Scientist: A glutamate on a target helix meets tyrosine, lysine and threonine side chains from our starting nanobody. The target is a Synergistales ribosome-associated heat shock protein implicated in recycling the 50S subunit.

Its sequence is: MRLDKYLKLSCLVKRRSVAAEMIDAGAVRLNGRPVKPASDVSDGDIVSVAFPFRLVEARVISSDERALRRGEPAAEIVAERRLDPEKNPWDDQAESLQGGHK

The starting nanobody is: QVQLVETGGGLVQPGGSLRLSCTASGFTFSDYAMNWVRQAPGKGLEWLSGIDDSGSNTYYADSVKGRFTISRDNAKNTLYLQMNSLQPDDTAVYFCAKITFGIFGMTPGNPFIIWGQGTQVTVSS

A model of the two together, with the target as the first chain:
Amino acid sequence: MRLDKYLKLSCLVKRRSVAAEMIDAGAVRLNGRPVKPASDVSDGDIVSVAFPFRLVEARVISSDERALRRGEPAAEIVAERRLDPEKNPWDDQAESLQGGHK
Amino acid sequence: QVQLVETGGGLVQPGGSLRLSCTASGFTFSDYAMNWVRQAPGKGLEWLSGIDDSGSNTYYADSVKGRFTISRDNAKNTLYLQMNSLQPDDTAVYFCAKITFGIFGMTPGNPFIIWGQGTQVTVSS
């Protein structure tokens, strides 16, 4: 599934267009790596989303569109922390959560 | 097209108060965190305050904590800054900013940080 669609369907981001903008801004990492809106998401991936004031990291439970539209679980939150808006979120301990999928 | 318009600046005596407003258009205001920043004459940008998309969480720089209050009205696409106990070193141009990703490395021409023309606040005895 495309990353921007996954972020919207998982409710990690409210709108797909906002998700795409966040990815292009560098606010999203997949398995600790920079990504594109069209990047593929697979089950077991770690998605890191840096909102202006908080970082959320989630394990992908399901990347199947039909399952997600039926309301099956999309993500498990594995970390959440407050961000200092003047500091780069990727310079702290976020990379220590690279779980080793792909 | 994204636009931010700041109003409410002016001249005020030390100890005075002002309320700044920022009207947003060209994007879904309620989907984004918003910020206030300022630039004093001959100085760089200083981040002052931020508020999350719903308005539930607010954030302040130490220099303004307890004196300034950020708020938003998502129904009116408007961001506010209530400034109390103003002092001469609060003199600056004040900007609201739409930020998709944190404000670190805030530089002119960053395409993911949108800010208005600013409003002048002058505090003088």

Colleague: That glutamate is E21, with numbering sequential along each chain rather than by an antibody scheme. None of these binders has been made or tested, so structures and outcomes alike are computed. Each trial is compared with the incumbent, the best design so far.

Scientist: Is Y59->S, in the binder's CDR2, predicted to bind better, worse or the same as the starting design?

Colleague: Worse. The tyrosine rests against the target's F53 and R82, and serine is probably too short to replace it. The variant has no reliably modelled pose, so that remains an inference.

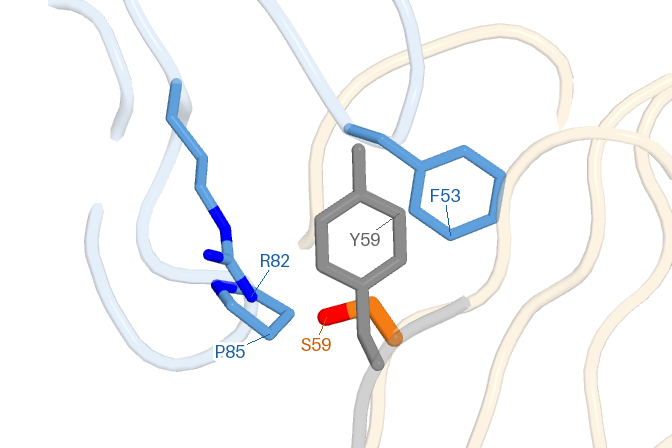
Y59->S near the target's F53, R82 and P85, with the old side chain gray, the new one orange and target residues blue. In every panel, a dashed line is a polar contact in that particular model; the text follows the consensus of the predictions, so the two can differ.

Scientist: How does D31->R, in CDR1, stack up against the incumbent?

Colleague: Behind it on predicted binding. The aspartate touches the target's V18 and forms a salt bridge with R15. Arginine would put positive charge beside positive charge, a plausible penalty, though its placement is too uncertain to describe.

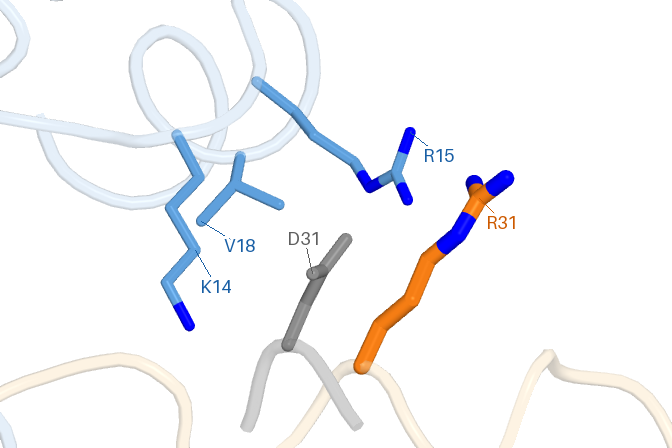
D31->R beside the target's K14, R15 and V18.

Scientist: True or false: T100->V with F112->H, both in CDR3, would outperform the incumbent.

Colleague: True, by a large predicted margin, and both are carried forward. Valine gives up threonine's hydrogen bond to the target's E21 but still lies against E21 and M22. Histidine keeps the ring's contact with the target's D24 and A25 and adds a hydrogen bond to the D24 backbone. A nonpolar side chain may suit the methionine, and a polar ring the backbone, but this trial cannot divide the credit.

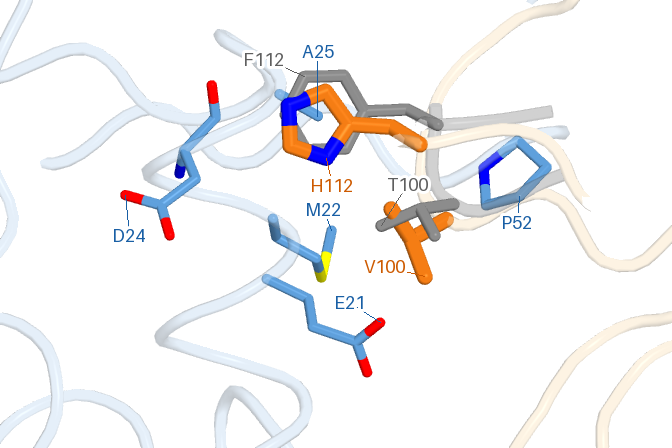
T100->V and F112->H with the target's E21, M22, D24 and A25.

Scientist: Is F104->Q, also in CDR3, better, worse or the same for binding?

Colleague: Worse, as modelled. Phenylalanine lies along the target loop from E86 to P89, and its backbone hydrogen-bonds to that of P85. Glutamine retains only K87 and N88, while the binder's F101 loses the target's W90. A hydrophobic side chain may be what holds these loops together.

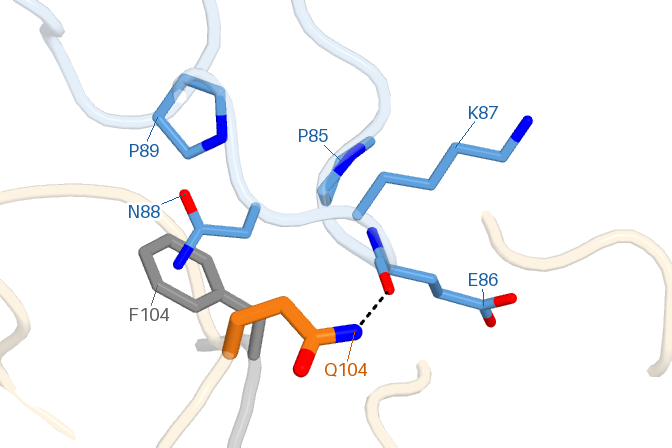
F104->Q along the target loop from P85 to P89.

Scientist: How does V100->A compare with the incumbent?

Colleague: It is predicted to fall behind. Alanine reaches the target's E21 but no longer M22, and the binder's F101 loses the target's G26, A50 and P89. The binder's G102 gains backbone hydrogen bonds to the target's A50 and F51, apparently without compensating. Valine's bulk may help position its aromatic neighbour.

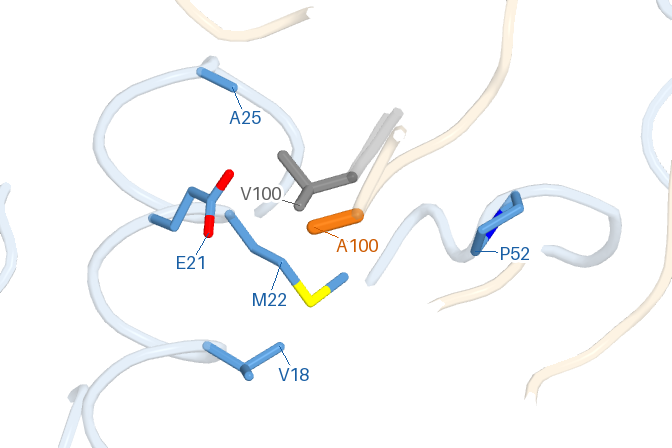
V100->A with the target's E21, M22 and A25.

Scientist: True or false: K98->R, in CDR3, would bind better than the incumbent.

Colleague: False, the two are expected to roughly tie. Either side chain forms a salt bridge with the target's E21, which suggests that either way of presenting a positive charge will serve. Lysine stays.

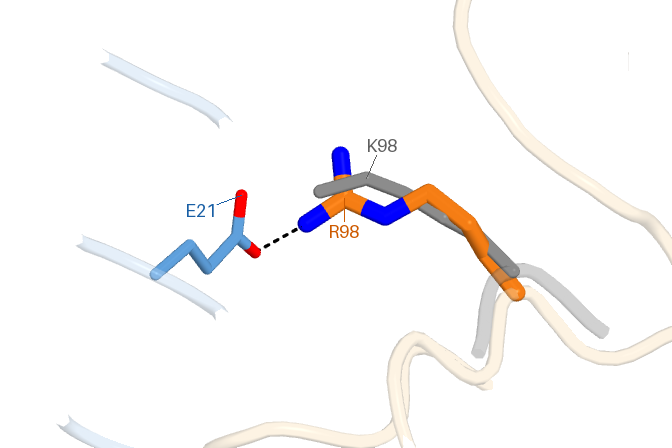
K98->R beside the target's E21.

Scientist: Can you tell me whether Y32->R, in CDR1, is better, worse or the same?

Colleague: Worse in predicted binding. Arginine keeps contact with the target's V18 and replaces tyrosine's packing and hydrogen bond at E21 with a salt bridge. The binder's V100 gains the target's A25, but its D31 stops nestling against the target's R15. Since the binder's K98 already pairs with E21, extra charge may be worth less than the ring.

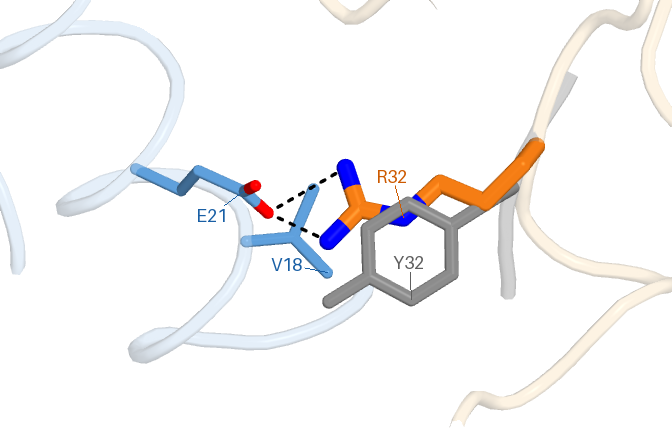
Y32->R with the target's V18 and E21.

Scientist: Where does Y59->R stand against the incumbent?

Colleague: Roughly level in the predictions, so tyrosine stays. Arginine still covers the target's F53, hydrogen-bonds to its backbone and reaches P85, and the binder's D52 also meets that phenylalanine. However, the new charge sits close to the target's R82, which may cancel the gains. Taken with serine, this suggests the position needs enough length to reach F53.

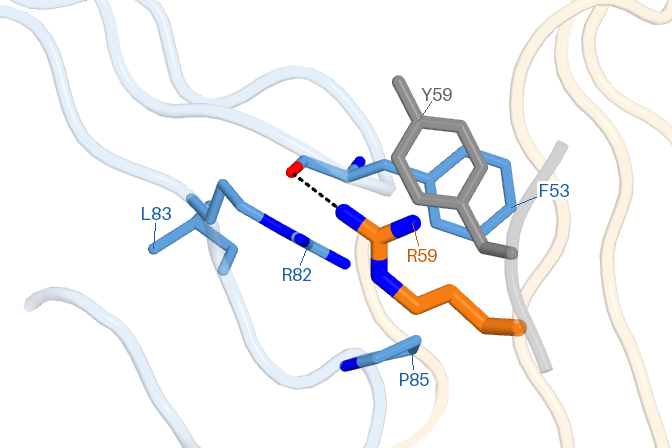
Y59->R among the target's F53, R82, L83 and P85.

Scientist: True or false: I99->T, in CDR3, would outperform the incumbent.

Colleague: True, it is predicted to bind better and becomes the incumbent. Both side chains only graze the target's P52, so the contacts do not explain the gain.

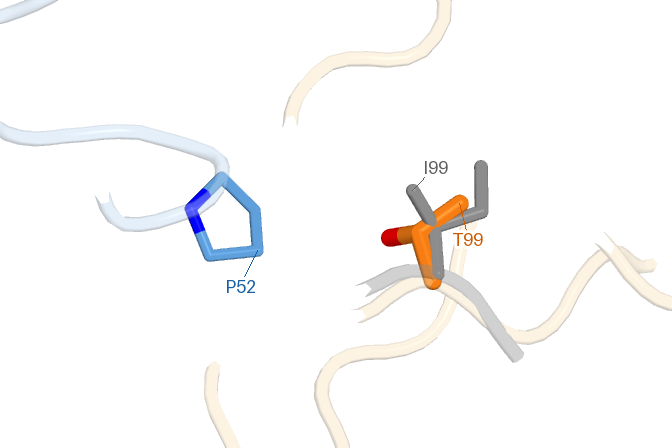
I99->T near the target's P52.

Scientist: Is S30->W together with Y32->H, both in CDR1, better, worse or the same?

Colleague: Worse, by prediction. Serine only brushes the target's K14, and tryptophan does little more, skimming K14 and R15. Histidine loses the hydrogen bond and packing with the target's E21 and scarcely reaches V18. Elsewhere, the binder's A33 gains the target's F53, and its Y59 loses the target's R82. Losing the tyrosine at 32 seems the likelier cost, but neither mutation is isolated.

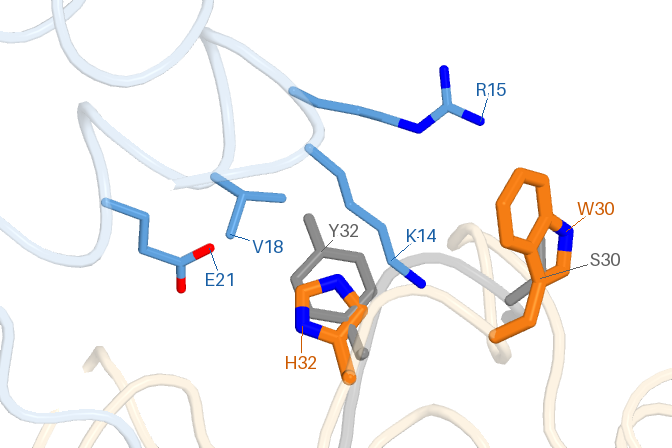
S30->W and Y32->H with the target's K14, R15, V18 and E21.

Scientist: How does S30->D stack up?

Colleague: About level on computed binding, and it is not kept. A glancing contact with the target's K14 becomes a hydrogen bond involving the backbone. No salt bridge appears, which may be why the negative charge adds so little.

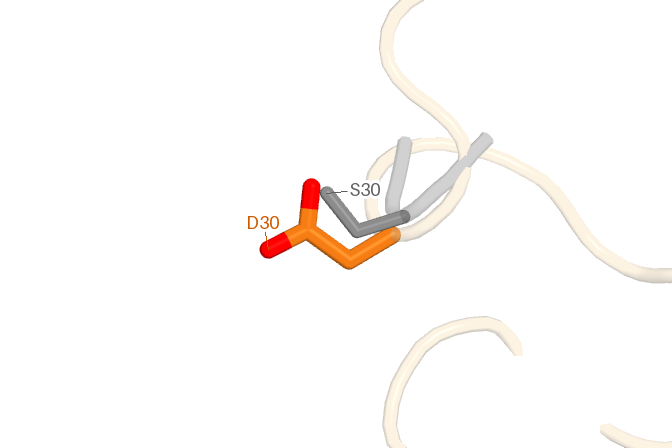
S30->D, with no target residue close enough to be drawn.

Scientist: True or false: M106->A, in CDR3, would beat the incumbent.

Colleague: True, predicted binding improves, and the mutation is carried forward. Neither residue makes a lasting contact with the target. Trimming the side chain might help the loop settle, but the contacts offer no explanation.

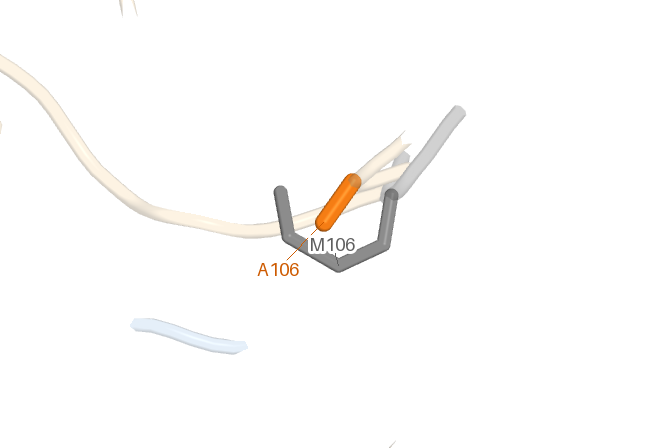
M106->A, with no target residue near enough to show.

Scientist: Is V100->S with I103->L, both in CDR3, better, worse or the same?

Colleague: Far worse, as modelled. Serine hydrogen-bonds to the target's E21 but gives up valine's packing against E21 and M22. Isoleucine sits against the target's P85 and E86, with a backbone hydrogen bond to P85, whereas leucine merely brushes P85. The hydrogen bond from the binder's H112 also shifts from the backbone of the target's D24 to its side chain. CDR3 seems to loosen on both helix and loop, though either mutation could dominate the loss.

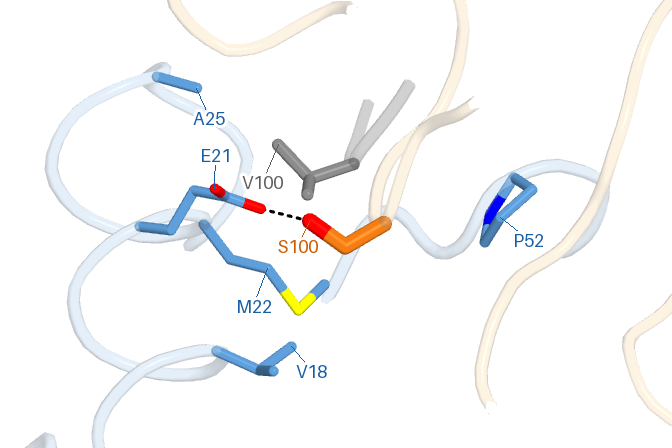
V100->S with the target's V18, E21, M22 and A25.

Scientist: How does F104->E fare against the incumbent?

Colleague: It trails in predicted binding. Glutamate touches only the target's E86, losing K87, N88, P89 and the backbone bond to P85. The binder's I103 also loses its packing against that proline. As with glutamine, a polar side chain seems a poor match, and repulsion from E86 may contribute.

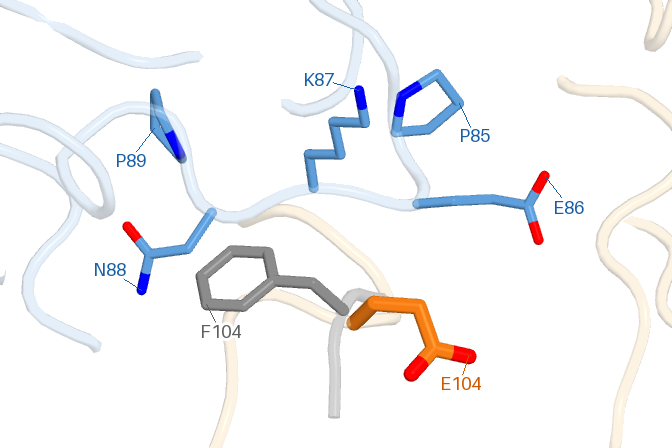
F104->E beside target residues P85 through P89.

Scientist: True or false: F104->M would outperform the incumbent.

Colleague: False, the prediction is a near tie, and phenylalanine stays. Methionine loses the target's P89 but preserves E86, K87, N88 and the backbone bond to P85. Set beside glutamine and glutamate, this suggests that hydrophobic bulk matters more here than an aromatic ring.

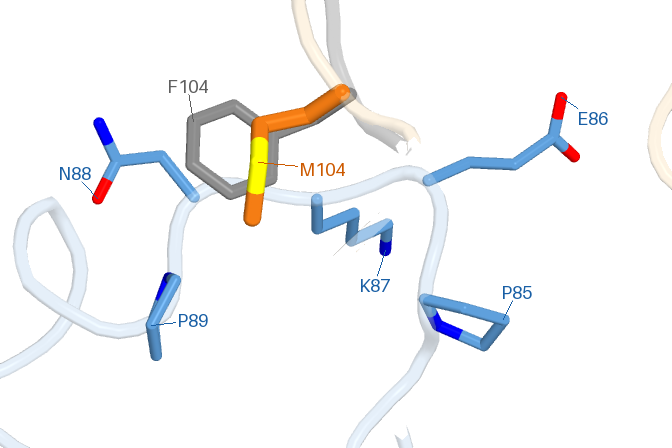
F104->M alongside target residues P85 through P89.

Scientist: Is A33->L, in CDR1, better, worse or the same for binding?

Colleague: Far worse, according to the prediction. Alanine fits against the target's P52. Leucine touches both P52 and F53, but the binder's I103 no longer rests on the target's P85. The extra bulk may shift how the nanobody sits, although these modest contact changes do not fully explain so large a drop.

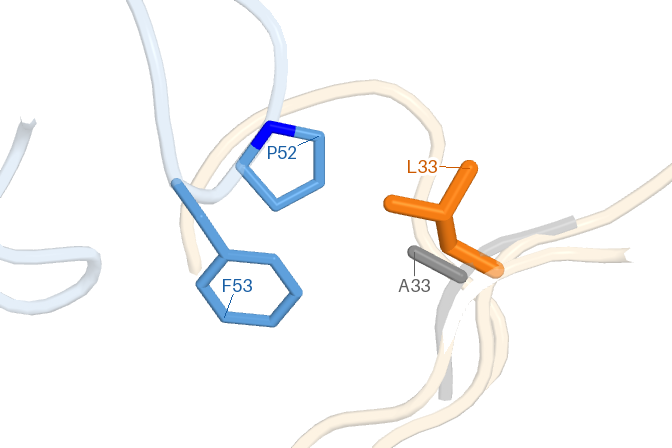
A33->L next to the target's P52 and F53.

Scientist: Which design comes out best overall?

Colleague: The one carrying I99->T, T100->V, M106->A and F112->H. It is predicted to bind far better than the start, and its interface is modelled with confidence.

Its sequence is: QVQLVETGGGLVQPGGSLRLSCTASGFTFSDYAMNWVRQAPGKGLEWLSGIDDSGSNTYYADSVKGRFTISRDNAKNTLYLQMNSLQPDDTAVYFCAKTVFGIFGATPGNPHIIWGQGTQVTVSS

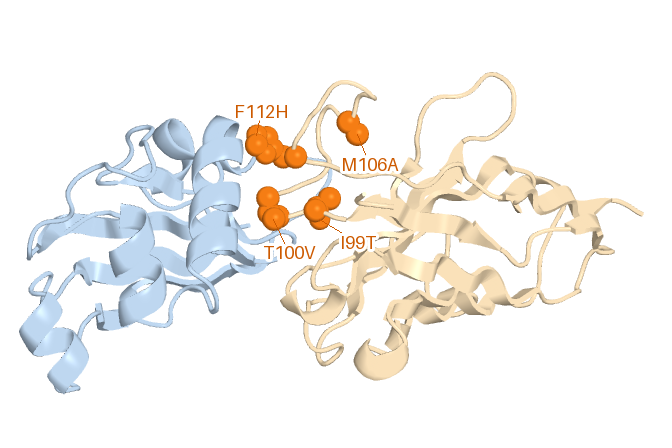
The whole final complex, with the target pale blue, the binder pale orange and the side chains that differ from the start as orange spheres.

Scientist: So what does this target want from a binder?

Colleague: The predictions favor a CDR3 that spans the target's helix around E21 and its P85 to P89 stretch. On the helix, they favor the binder's nonpolar V100 against the target's M22, together with H112 bonded to the target's D24 backbone. The binder's F101 links the two regions, though it is never varied. Its I103 and F104 make backbone bonds to the target's P85, and position 104 does best with a large hydrophobic side chain, phenylalanine or methionine.

Around that core, they favor matched charges: the binder's D31 opposite the target's R15, and lysine or arginine at binder position 98 opposite E21, with the binder's Y32 alongside. The binder's D53 pairs with the target's K14, and its framework W47 meets the target's F53, P85 and E86, though neither is mutated. Binder position 59 suits tyrosine or arginine, and 33 suits a small side chain. Threonine at 99 and alanine at 106 help for reasons the contacts do not reveal.

In the binder, the predictions argue against arginine at 31 or 32, leucine's bulk at 33, very short side chains at 59 or 100, and polar ones at 104. Above all, they favor preserving the existing packing, since a new hydrogen bond or salt bridge often fails to make up for its loss.